Fitting a minibinder to an archaeal DUF86 protein

A surface that mixes greasy and charged side chains poses a double problem: a binder must cover the hydrocarbon while leaving the charges either paired or in water. The site here, on a DUF86 domain-containing protein from Candidatus Woesearchaeota, was such a mixture, with isoleucines and methionine lying among glutamates, aspartates and lysines. All structures and binding changes came from a computer model, and none was measured at the bench.

Target sequence: MSRIKDKIKEIETYLEELTEIVPKDLSEYAENKLIKAACERYFEKIIEATTDLAFLIISSKKLEIPQEDIDAFKILFKHEFISEELCEKLKQAKGMRNILAHQYGIIDDEIVFESLNNELEKDIKHFLKMINIF

Starting minibinder, 85 residues: MSDEELEELKEEFVRRVMKLIEKLGVTDESRAEDTFYGILWMFAFENKLNELPSEKLSRFRREAKEELKREYEEYLKRREAEEKQ

Structure prediction before any mutation:
């Protein structure tokens, strides 16, 4: 239980720090390599910690053992901890993280900027709420 | 958006996913699924797929995944044949 609470606090901290550094203006994001690198690093940390939280919940609730790392969100959906829509959004966020790690330069800065400002925090906070731990 | 336009987008989407899978030499199913969802995130933004009725979007994803699975299996067979030399 305390490991789950610690992981939730970790995710919330990363979200707050990311929100403080993400520019409100696309041109500021696109023109600053240091801001882009920091935002991508926070995105990676948030997705990794969210995936870790999913595994902690699976273990705590004694659900089925994941066969692969990608299975964590699907298992939570199957056992009704999250909706299908949220599961799909989290899978997409995980996939986006993979592309950012491998395919720098092919991703439109506008798409990344919009995801960081409008999708990520909403989806992760929704996940934390659906877990219903507090 | 018409059903014909959605079918064309699905074909383009699957081509982009497979192109990246082949470029990166992906042979792990978890990484292939990550690639699928990562490209889906970008493609849906580019083509406003999230504005579709949920039924159409669900069908798009399901059919694209089925088509991708067939192409991915063919890719794995080609890669295995090359490695047996």
């Amino acid at each position: 239980m305390s490991r789950i609470k610690d992981k939730i606090k970790e995710i919330e901290t990363y979200l707050e720090e990311l929100t403080e550094i993400v520019p409100k203006d696309l041109s500021e994001y696109a023109e600053n390599k240091l801001i882009k690198a920091a935002c991508e690093r926070y995105f990676e940390k948030i997705i990794e910690a969210t995936t870790d939280l999913a595994f902690l919940i699976i273990s705590s609730k004694k659900l089925e053992i994941p066969q692969e790392d990608i299975d964590a969100f699907k298992i939570l959906f199957k056992h009704e901890f999250i909706s299908e829509e949220l599961c799909e959004k989290l899978k997409q966020a995980k996939g986006m993280r993979n592309i950012l790690a491998h395919q720098y330069g092919i991703i439109d800065d506008e798409i990344v900027f919009e995801s960081l400002n409008n999708e990520l925090e909403k989806d992760i906070k929704h996940f934390l709420k659906m877990i219903n731990i507090f | 958006m018409s059903d014909e336009e959605l079918e064309e987008l699905k074909e383009e989407f699957v081509r982009r996913v497979m192109k990246l899978i082949e470029k990166l030499g992906v042979t792990d199913e978890s990484r292939a699924e990550d690639t699928f969802y990562g490209i889906l995130w970008m493609f849906a933004f580019e083509n406003k797929l999230n504005e579709l009725p949920s039924e159409k979007l669900s069908r798009f994803r399901r059919e694209a995944k089925e088509e991708l699975k067939r192409e991915y299996e063919e890719y794995l067979k080609r890669r295995e044949a090359e490695e047996k030399q």

Each mutant was built on the incumbent, the best design so far, and compared with it. Edited residues always belonged to the binder.

The first mutant combined Phe45 to Trp with Arg61 to Tyr. Phe45, in helix 2, had rested on the target's Ile111 and Glu114, while Arg61, in helix 3, had formed a salt bridge with its Glu88. The predicted outcome for target engagement was a large loss. The model could not place this mutant reliably, so added bulk and lost charge both remained suspects.

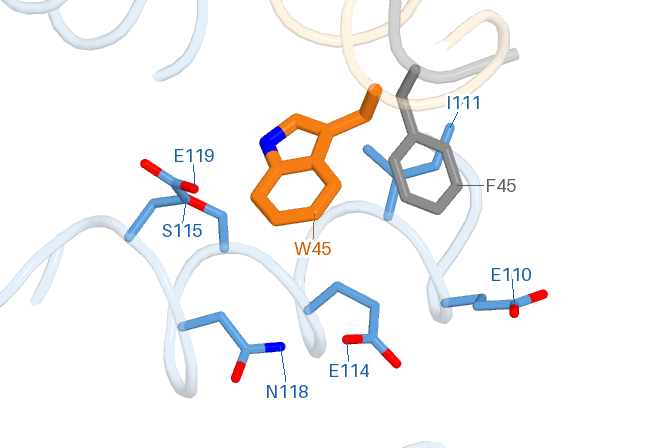
Phe45 to Trp near Ile111 and Glu114, with the old side chain gray, the new one orange and target residues blue. In every panel, a dashed line is a polar contact in that particular model; the discussion ignores those that don't recur across predictions.

Glu29 to Arg was paired with Trp41 to Tyr, both in helix 2. Glu29 had made no lasting contact, whereas Trp41 had lain against the target's Gln92, Met96, Ile111 and Ser115. Predicted binding was enhanced, and this mutant became the incumbent. Tyr41 kept those neighbors and added a hydrogen bond to Ser115, while Arg29 stayed clear of the target. A ring with a polar tip plausibly suited this partly polar patch, though neither edit was tested alone.

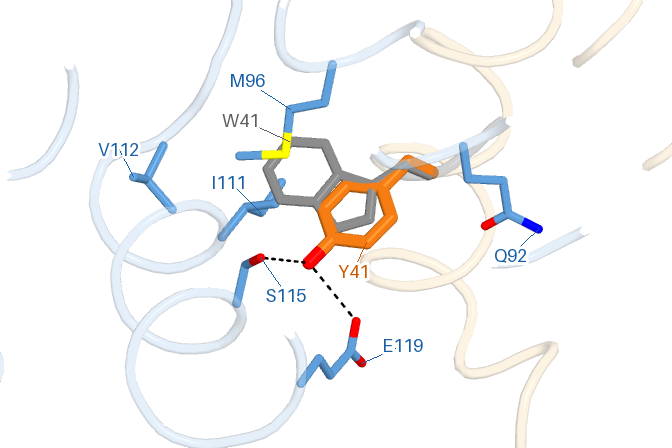
Trp41 to Tyr among the target's Gln92, Met96, Ile111 and Ser115.

Leu24 to His changed a helix 1 residue that had no consistent target contact in the incumbent. Our model suggested that the edit enhanced recognition, and it was carried forward. His24 settled against the target's loop residue Tyr104, perhaps helped by ring-to-ring packing. The binder's Leu20 also reached Tyr104, its Arg31 met His102, and its Thr35 hydrogen-bonded to Asn98.

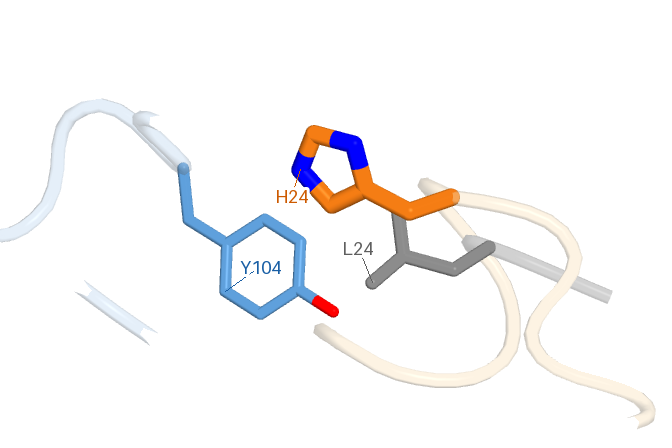
Leu24 to His beside the target's Tyr104.

Arg61 to Val replaced a side chain that now formed salt bridges with the target's Glu85 and Glu88. The modelled outcome for engagement was a large loss. Valine only grazed Glu88, probably because it had neither the reach nor the charge to pair with these acids.

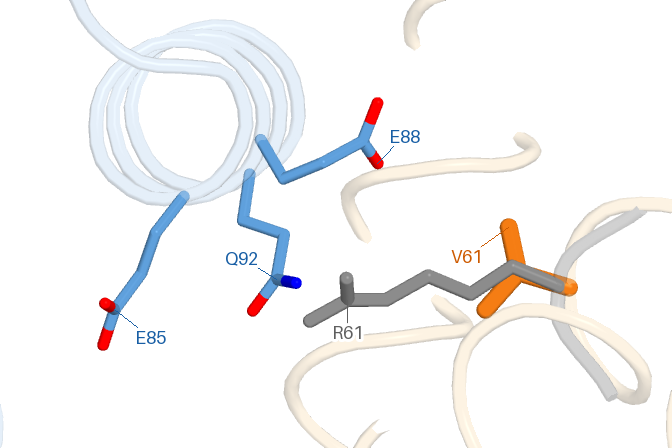
Arg61 to Val near the target's Glu85 and Glu88.

Arg61 to His put a polar ring in place of the same link to Glu85 and Glu88. Binding was predicted to be greatly diminished. Histidine, shorter and mostly uncharged at neutral pH, merely brushed the target's Gln92. Polarity alone apparently could not replace a long, positive side chain.

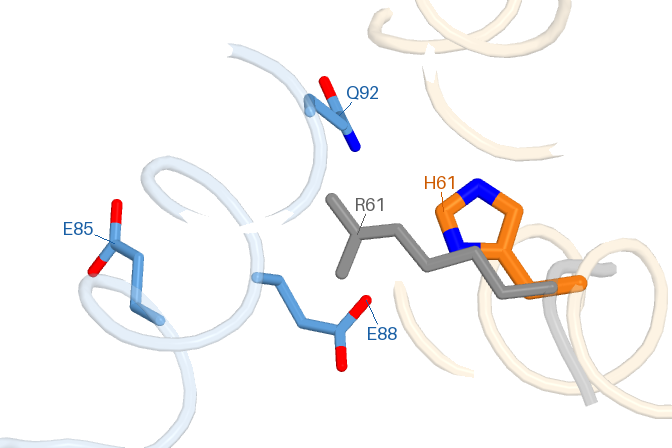
Arg61 to His near the target's Glu85, Glu88 and Gln92.

Leu40 to Lys came with Phe45 to His. Leu40 had leaned on the target's Gln92, and Phe45 on Glu110, Ile111 and Glu114. The model indicated that the pair severely hindered recognition. Lys40 formed a salt bridge with Glu88, but His45 retained only Ile111, and the binder's Tyr41 lost Ser115. The new charge pair may have been poor compensation for the lost packing.

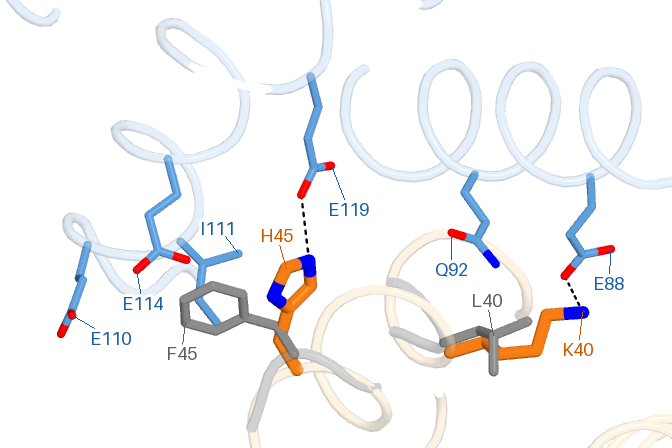
Phe45 to His and Leu40 to Lys, with the target's Glu88, Gln92, Ile111 and Glu114.

Tyr41 to Thr shortened a residue that had spanned the target's Gln92, Met96, Ile111, Ser115 and Glu119, its hydrogen bond now going to Glu119. The computed result for engagement was a heavy loss. Thr41 held only Met96, and the binder's Asp28 came near the like-charged Glu68. A hydroxyl seemed of little use without a ring to fill the space and carry it outward.

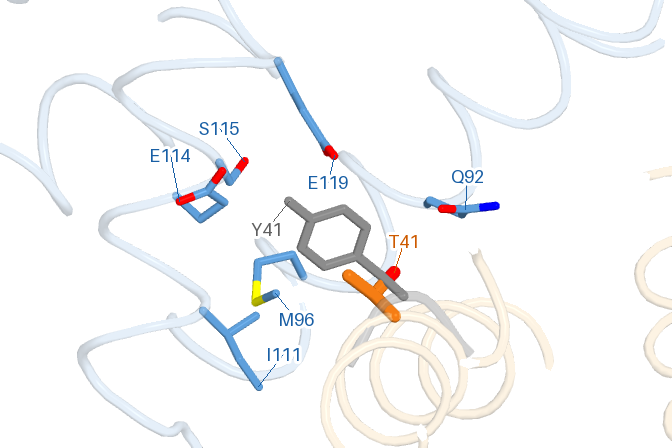
Tyr41 to Thr among the target's Gln92, Met96, Ile111 and Glu119.

Tyr41 to Leu was joined by Met42 to Leu. Beside the tyrosine's broad patch, Met42 had touched the target's Met96, Ile106 and Ile111. Expected binding was diminished. Leu41 kept only Gln92 and Met96, Leu42 traded Met96 for Ile107, and the binder's Leu40 left Gln92. Shorter reach at 41 was a plausible cause, although the edits were not separated.

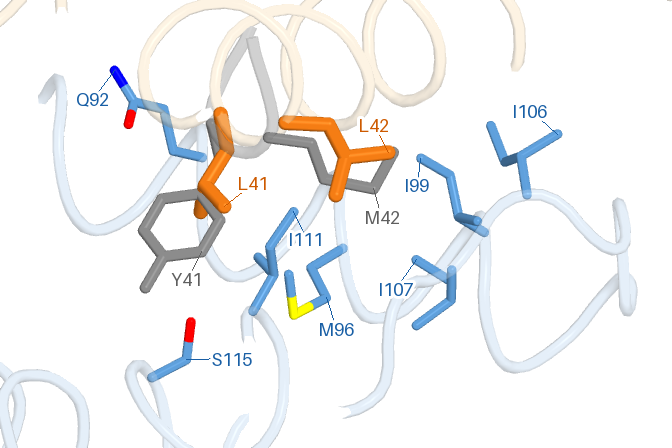
Tyr41 to Leu and Met42 to Leu near the target's Gln92, Met96, Ile106 and Ile111.

Leu20 to Val accompanied Leu40 to Arg. Leu20 had lain against the target's Tyr104 and Ile106, and Leu40 against Gln92. Our model suggested that these edits strongly hindered recognition. Val20 kept only Ile106, while Arg40 paired with Glu88 and the binder's Arg61 lost that partner. The new arginine may have displaced an existing salt bridge instead of adding one.

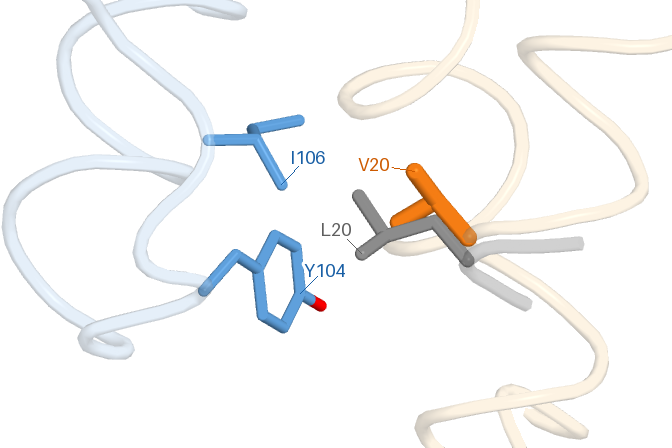
Leu20 to Val beside the target's Tyr104 and Ile106.

Leu20 to Phe was combined with Tyr41 to Thr, altering the contact with the target's Tyr104 and Ile106 along with the patch around Met96. The predicted outcome for engagement was a large loss. Phe20 kept the leucine's partners, but Thr41 scarcely reached the target, and contacts with His102 and Asn98 disappeared. Thr41 had been very costly alone, so little could be concluded about Phe20.

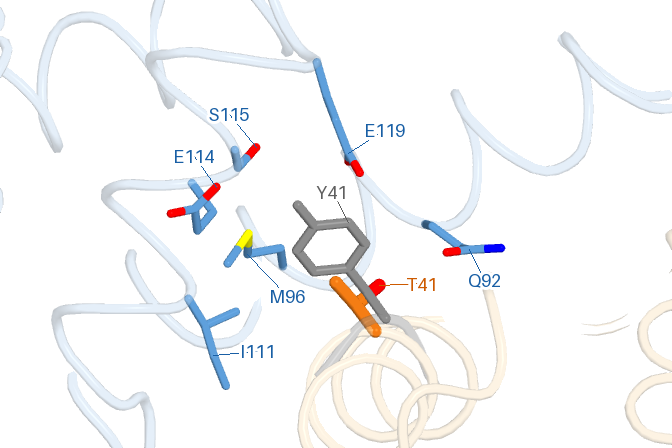
Tyr41 to Thr near the target's Gln92, Met96 and Ile111.

Thr35 to Val swapped a methyl for the hydroxyl of a residue that had hydrogen-bonded to the target's Asn98. Modelled binding was essentially preserved, and the incumbent stayed. Val35 rested on Tyr104 instead, so nonpolar contact may have offset the missing bond.

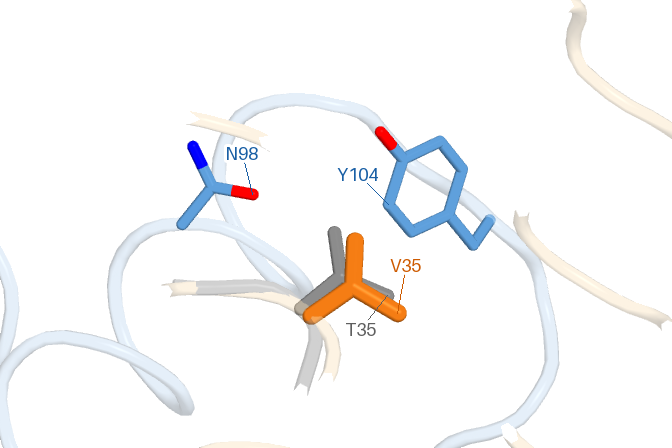
Thr35 to Val with the target's Asn98 and Tyr104.

Gly38 to Met came with Arg61 to Asp. Gly38 had lightly touched the target's Gln92, Gly95, Met96 and Ile99, and Arg61 had paired with Glu85 and Glu88. The model suggested that recognition was badly hindered, and it found no trustworthy arrangement of the complex. Aspartate would be expected to repel those glutamates, and methionine may have crowded a close approach, but their shares were unknown.

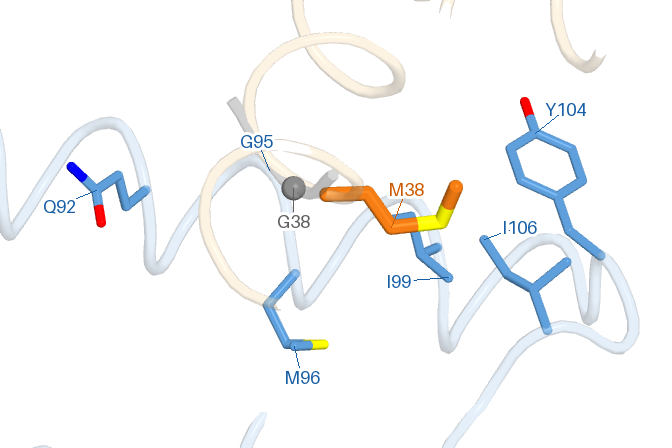
Gly38 to Met, laid onto the earlier design's pose, near the target's Gln92, Gly95, Met96 and Ile99.

Asp34 to Asn was made with Phe45 to His. Asp34 had formed a salt bridge with the target's Lys94 and touched Asn98, while Phe45 had covered Glu110, Ile111 and Glu114. The computed outcome for engagement was a loss. Asn34 kept only Asn98. His45 retained Ile111 and hydrogen-bonded to Glu119, against which the binder's Tyr41 no longer packed. Either edit could have been responsible, and new hydrogen bonds elsewhere did not compensate.

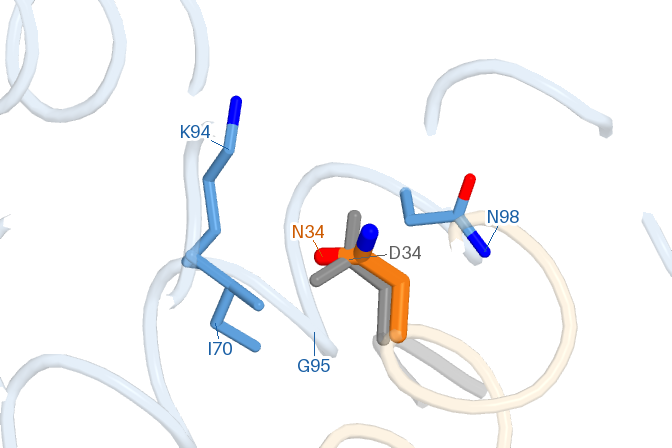
Asp34 to Asn near the target's Lys94 and Asn98.

Leu20 to Val was then made alone, at the contact with the target's Tyr104 and Ile106. Predicted binding was enhanced, making this mutant the incumbent. Val20 kept both partners, and the binder's Ile39 gained Ile106, perhaps because the smaller side chain let the loop nestle closer. This pointed to Arg40 as the liability in the earlier pairing.

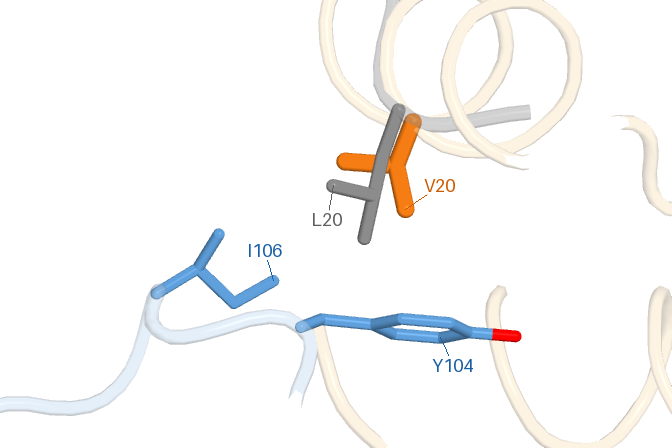
Leu20 to Val with the target's Tyr104 and Ile106.

Val20 to Leu was coupled with Tyr41 to Phe. Val20 had touched the target's Tyr104 and Ile106, and the Tyr41 hydroxyl had bonded to Glu119. Our model suggested that the pair hindered recognition. Phe41 kept its neighbors except Glu119, and the binder's Ile39 lost Ile106. Because Leu20 undid an earlier gain, the value of the hydroxyl remained uncertain.

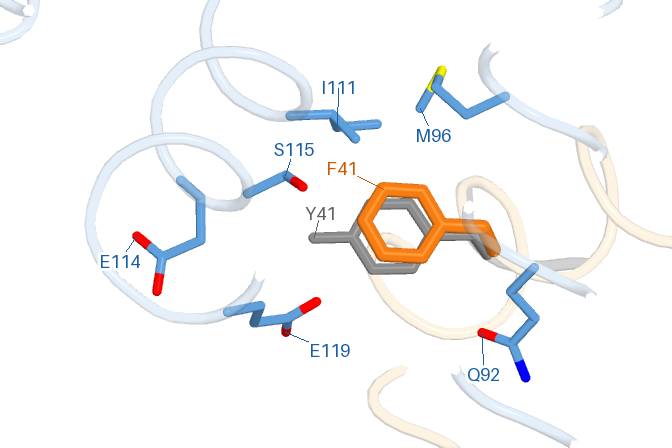
Tyr41 to Phe near the target's Met96, Ile111, Ser115 and Glu119.

Asp34 to Tyr replaced the acid that had paired with the target's Lys94 and touched Asn98. The expected outcome for engagement was a loss. Tyr34 lay against both and reached Ile70, but the salt bridge vanished, as did the binder's contacts from Thr35 to Asn98, Tyr41 to Glu119 and Met42 to Ile107. The bulky ring may have nudged helix 2 out of position.

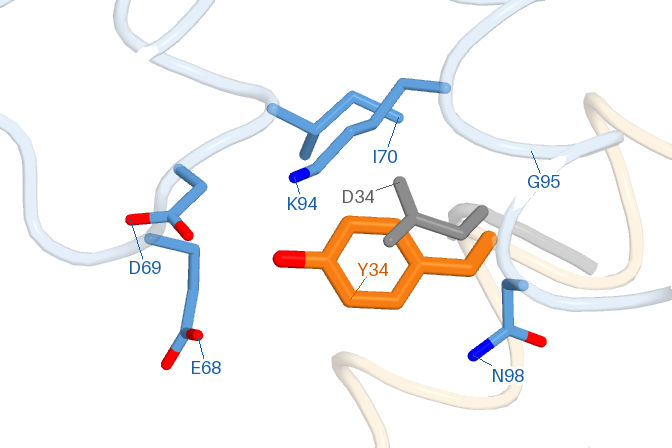
Asp34 to Tyr among the target's Ile70, Lys94 and Asn98.

Arg31 to Tyr came with Phe45 to Leu. Arg31 had touched the target's His102 and hydrogen-bonded to Tyr104, while Phe45 had covered Glu110, Ile111 and Glu114. Computed binding was roughly preserved, and neither edit was kept. Tyr31 reproduced the arginine's contacts, and Leu45 held Ile111 while shifting toward Ser115 and Glu119. Each seemed to do much of its predecessor's job.

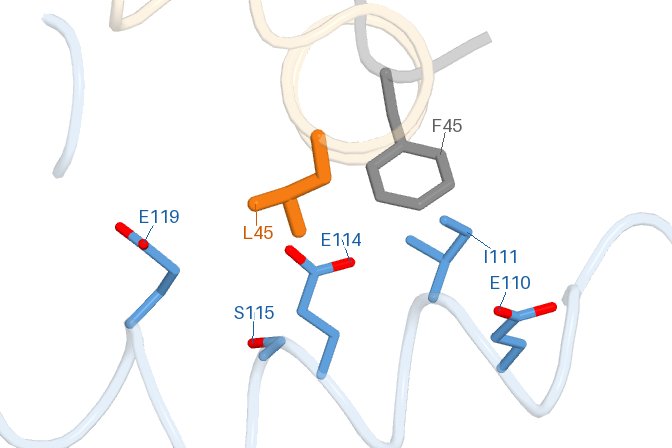
Phe45 to Leu near the target's Ile111, Ser115 and Glu119.

Glu46 to Arg was paired with Ser58 to Lys. Glu46, in helix 2, had only skimmed the target's Ile111, and Ser58, in helix 3, had made no persistent contact. The model suggested that the edits enhanced recognition, and both entered the incumbent. Arg46 formed salt bridges with Asp108 and Glu110 and lay against Ile111, Lys58 paired with Glu84, and the binder's Met42 gained Met96. Matching previously unpaired acids probably helped, though the credit could not be divided.

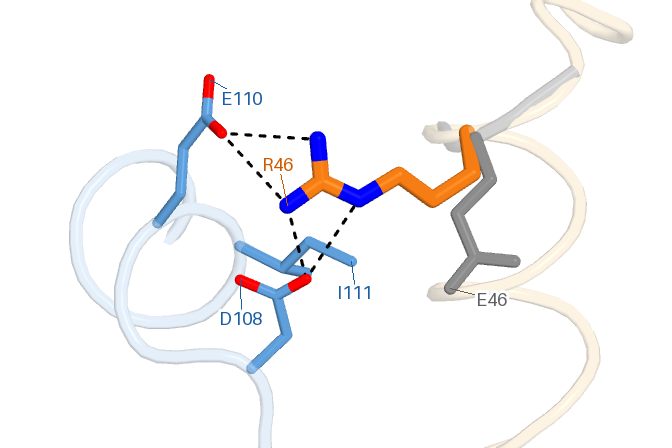
Glu46 to Arg beside the target's Asp108, Glu110 and Ile111.

Asp34 to Gln accompanied Phe45 to Ile. Asp34 had paired with the target's Lys94, and Phe45 had rested on Glu110, Ile111 and Glu114. The predicted outcome for engagement was little change, so the incumbent stood. Gln34 touched only Asn98, while Ile45 covered Ile111, Glu114 and Ser115. The Lys94 salt bridge appeared dispensable here, possibly offset by a new hydrogen bond from the binder's Tyr37 to Lys91.

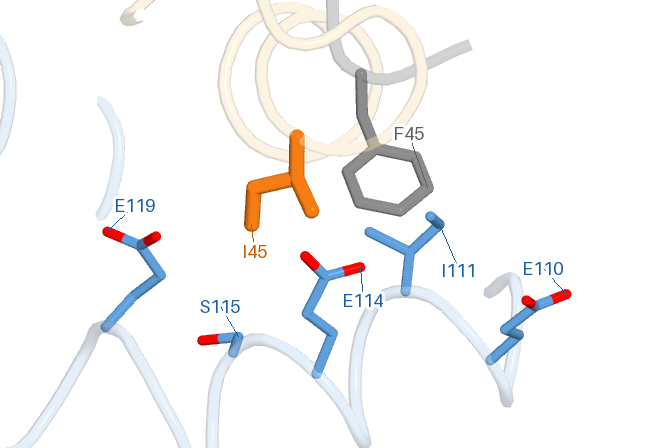
Phe45 to Ile near the target's Ile111, Glu114 and Ser115.

The best design overall carried Leu20 to Val, Leu24 to His, Glu29 to Arg, Trp41 to Tyr, Glu46 to Arg and Ser58 to Lys. Its interface was modelled with confidence, and its predicted binding was far better than that of the starting design.

Final sequence: MSDEELEELKEEFVRRVMKVIEKHGVTDRSRAEDTFYGILYMFAFRNKLNELPSEKLKRFRREAKEELKREYEEYLKRREAEEKQ

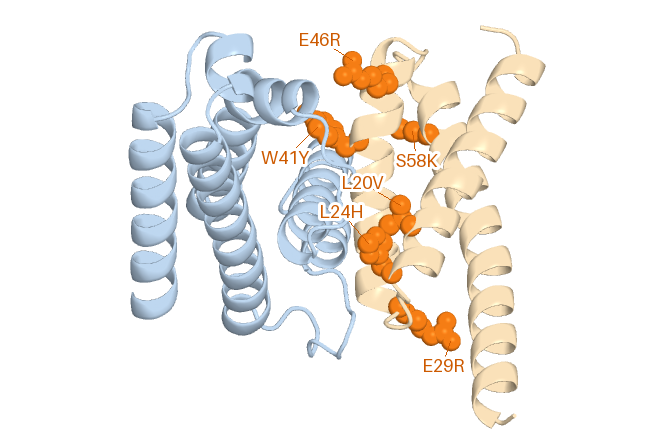
The final complex, with the target pale blue, the binder pale orange and side chains differing from the start as orange spheres.

For this target, the predictions favored a largely nonpolar center flanked by positive charge. On the binder, the center called for a large ring at 41, with tyrosine reaching from the target's Met96 to Glu119, alongside Met42 and a hydrophobic residue at 45 over Ile111. Compact Val20 and the ring of His24 suited the target's loop around Tyr104 and Ile106. Arg61 facing Glu88 tolerated no replacement tried, and Arg46 and Lys58 together profitably met Asp108, Glu110 and Glu84. Positions 31 and 35 looked more forgiving.

The predictions argued against shrinking residue 41, removing the long positive side chain at 61, or putting a bulky ring at 34. Positive charge at 40, histidine at 45 and methionine at 38 also warranted caution, though each was seen only alongside another edit. New salt bridges were favored where they reached unclaimed acids and left the existing packing intact.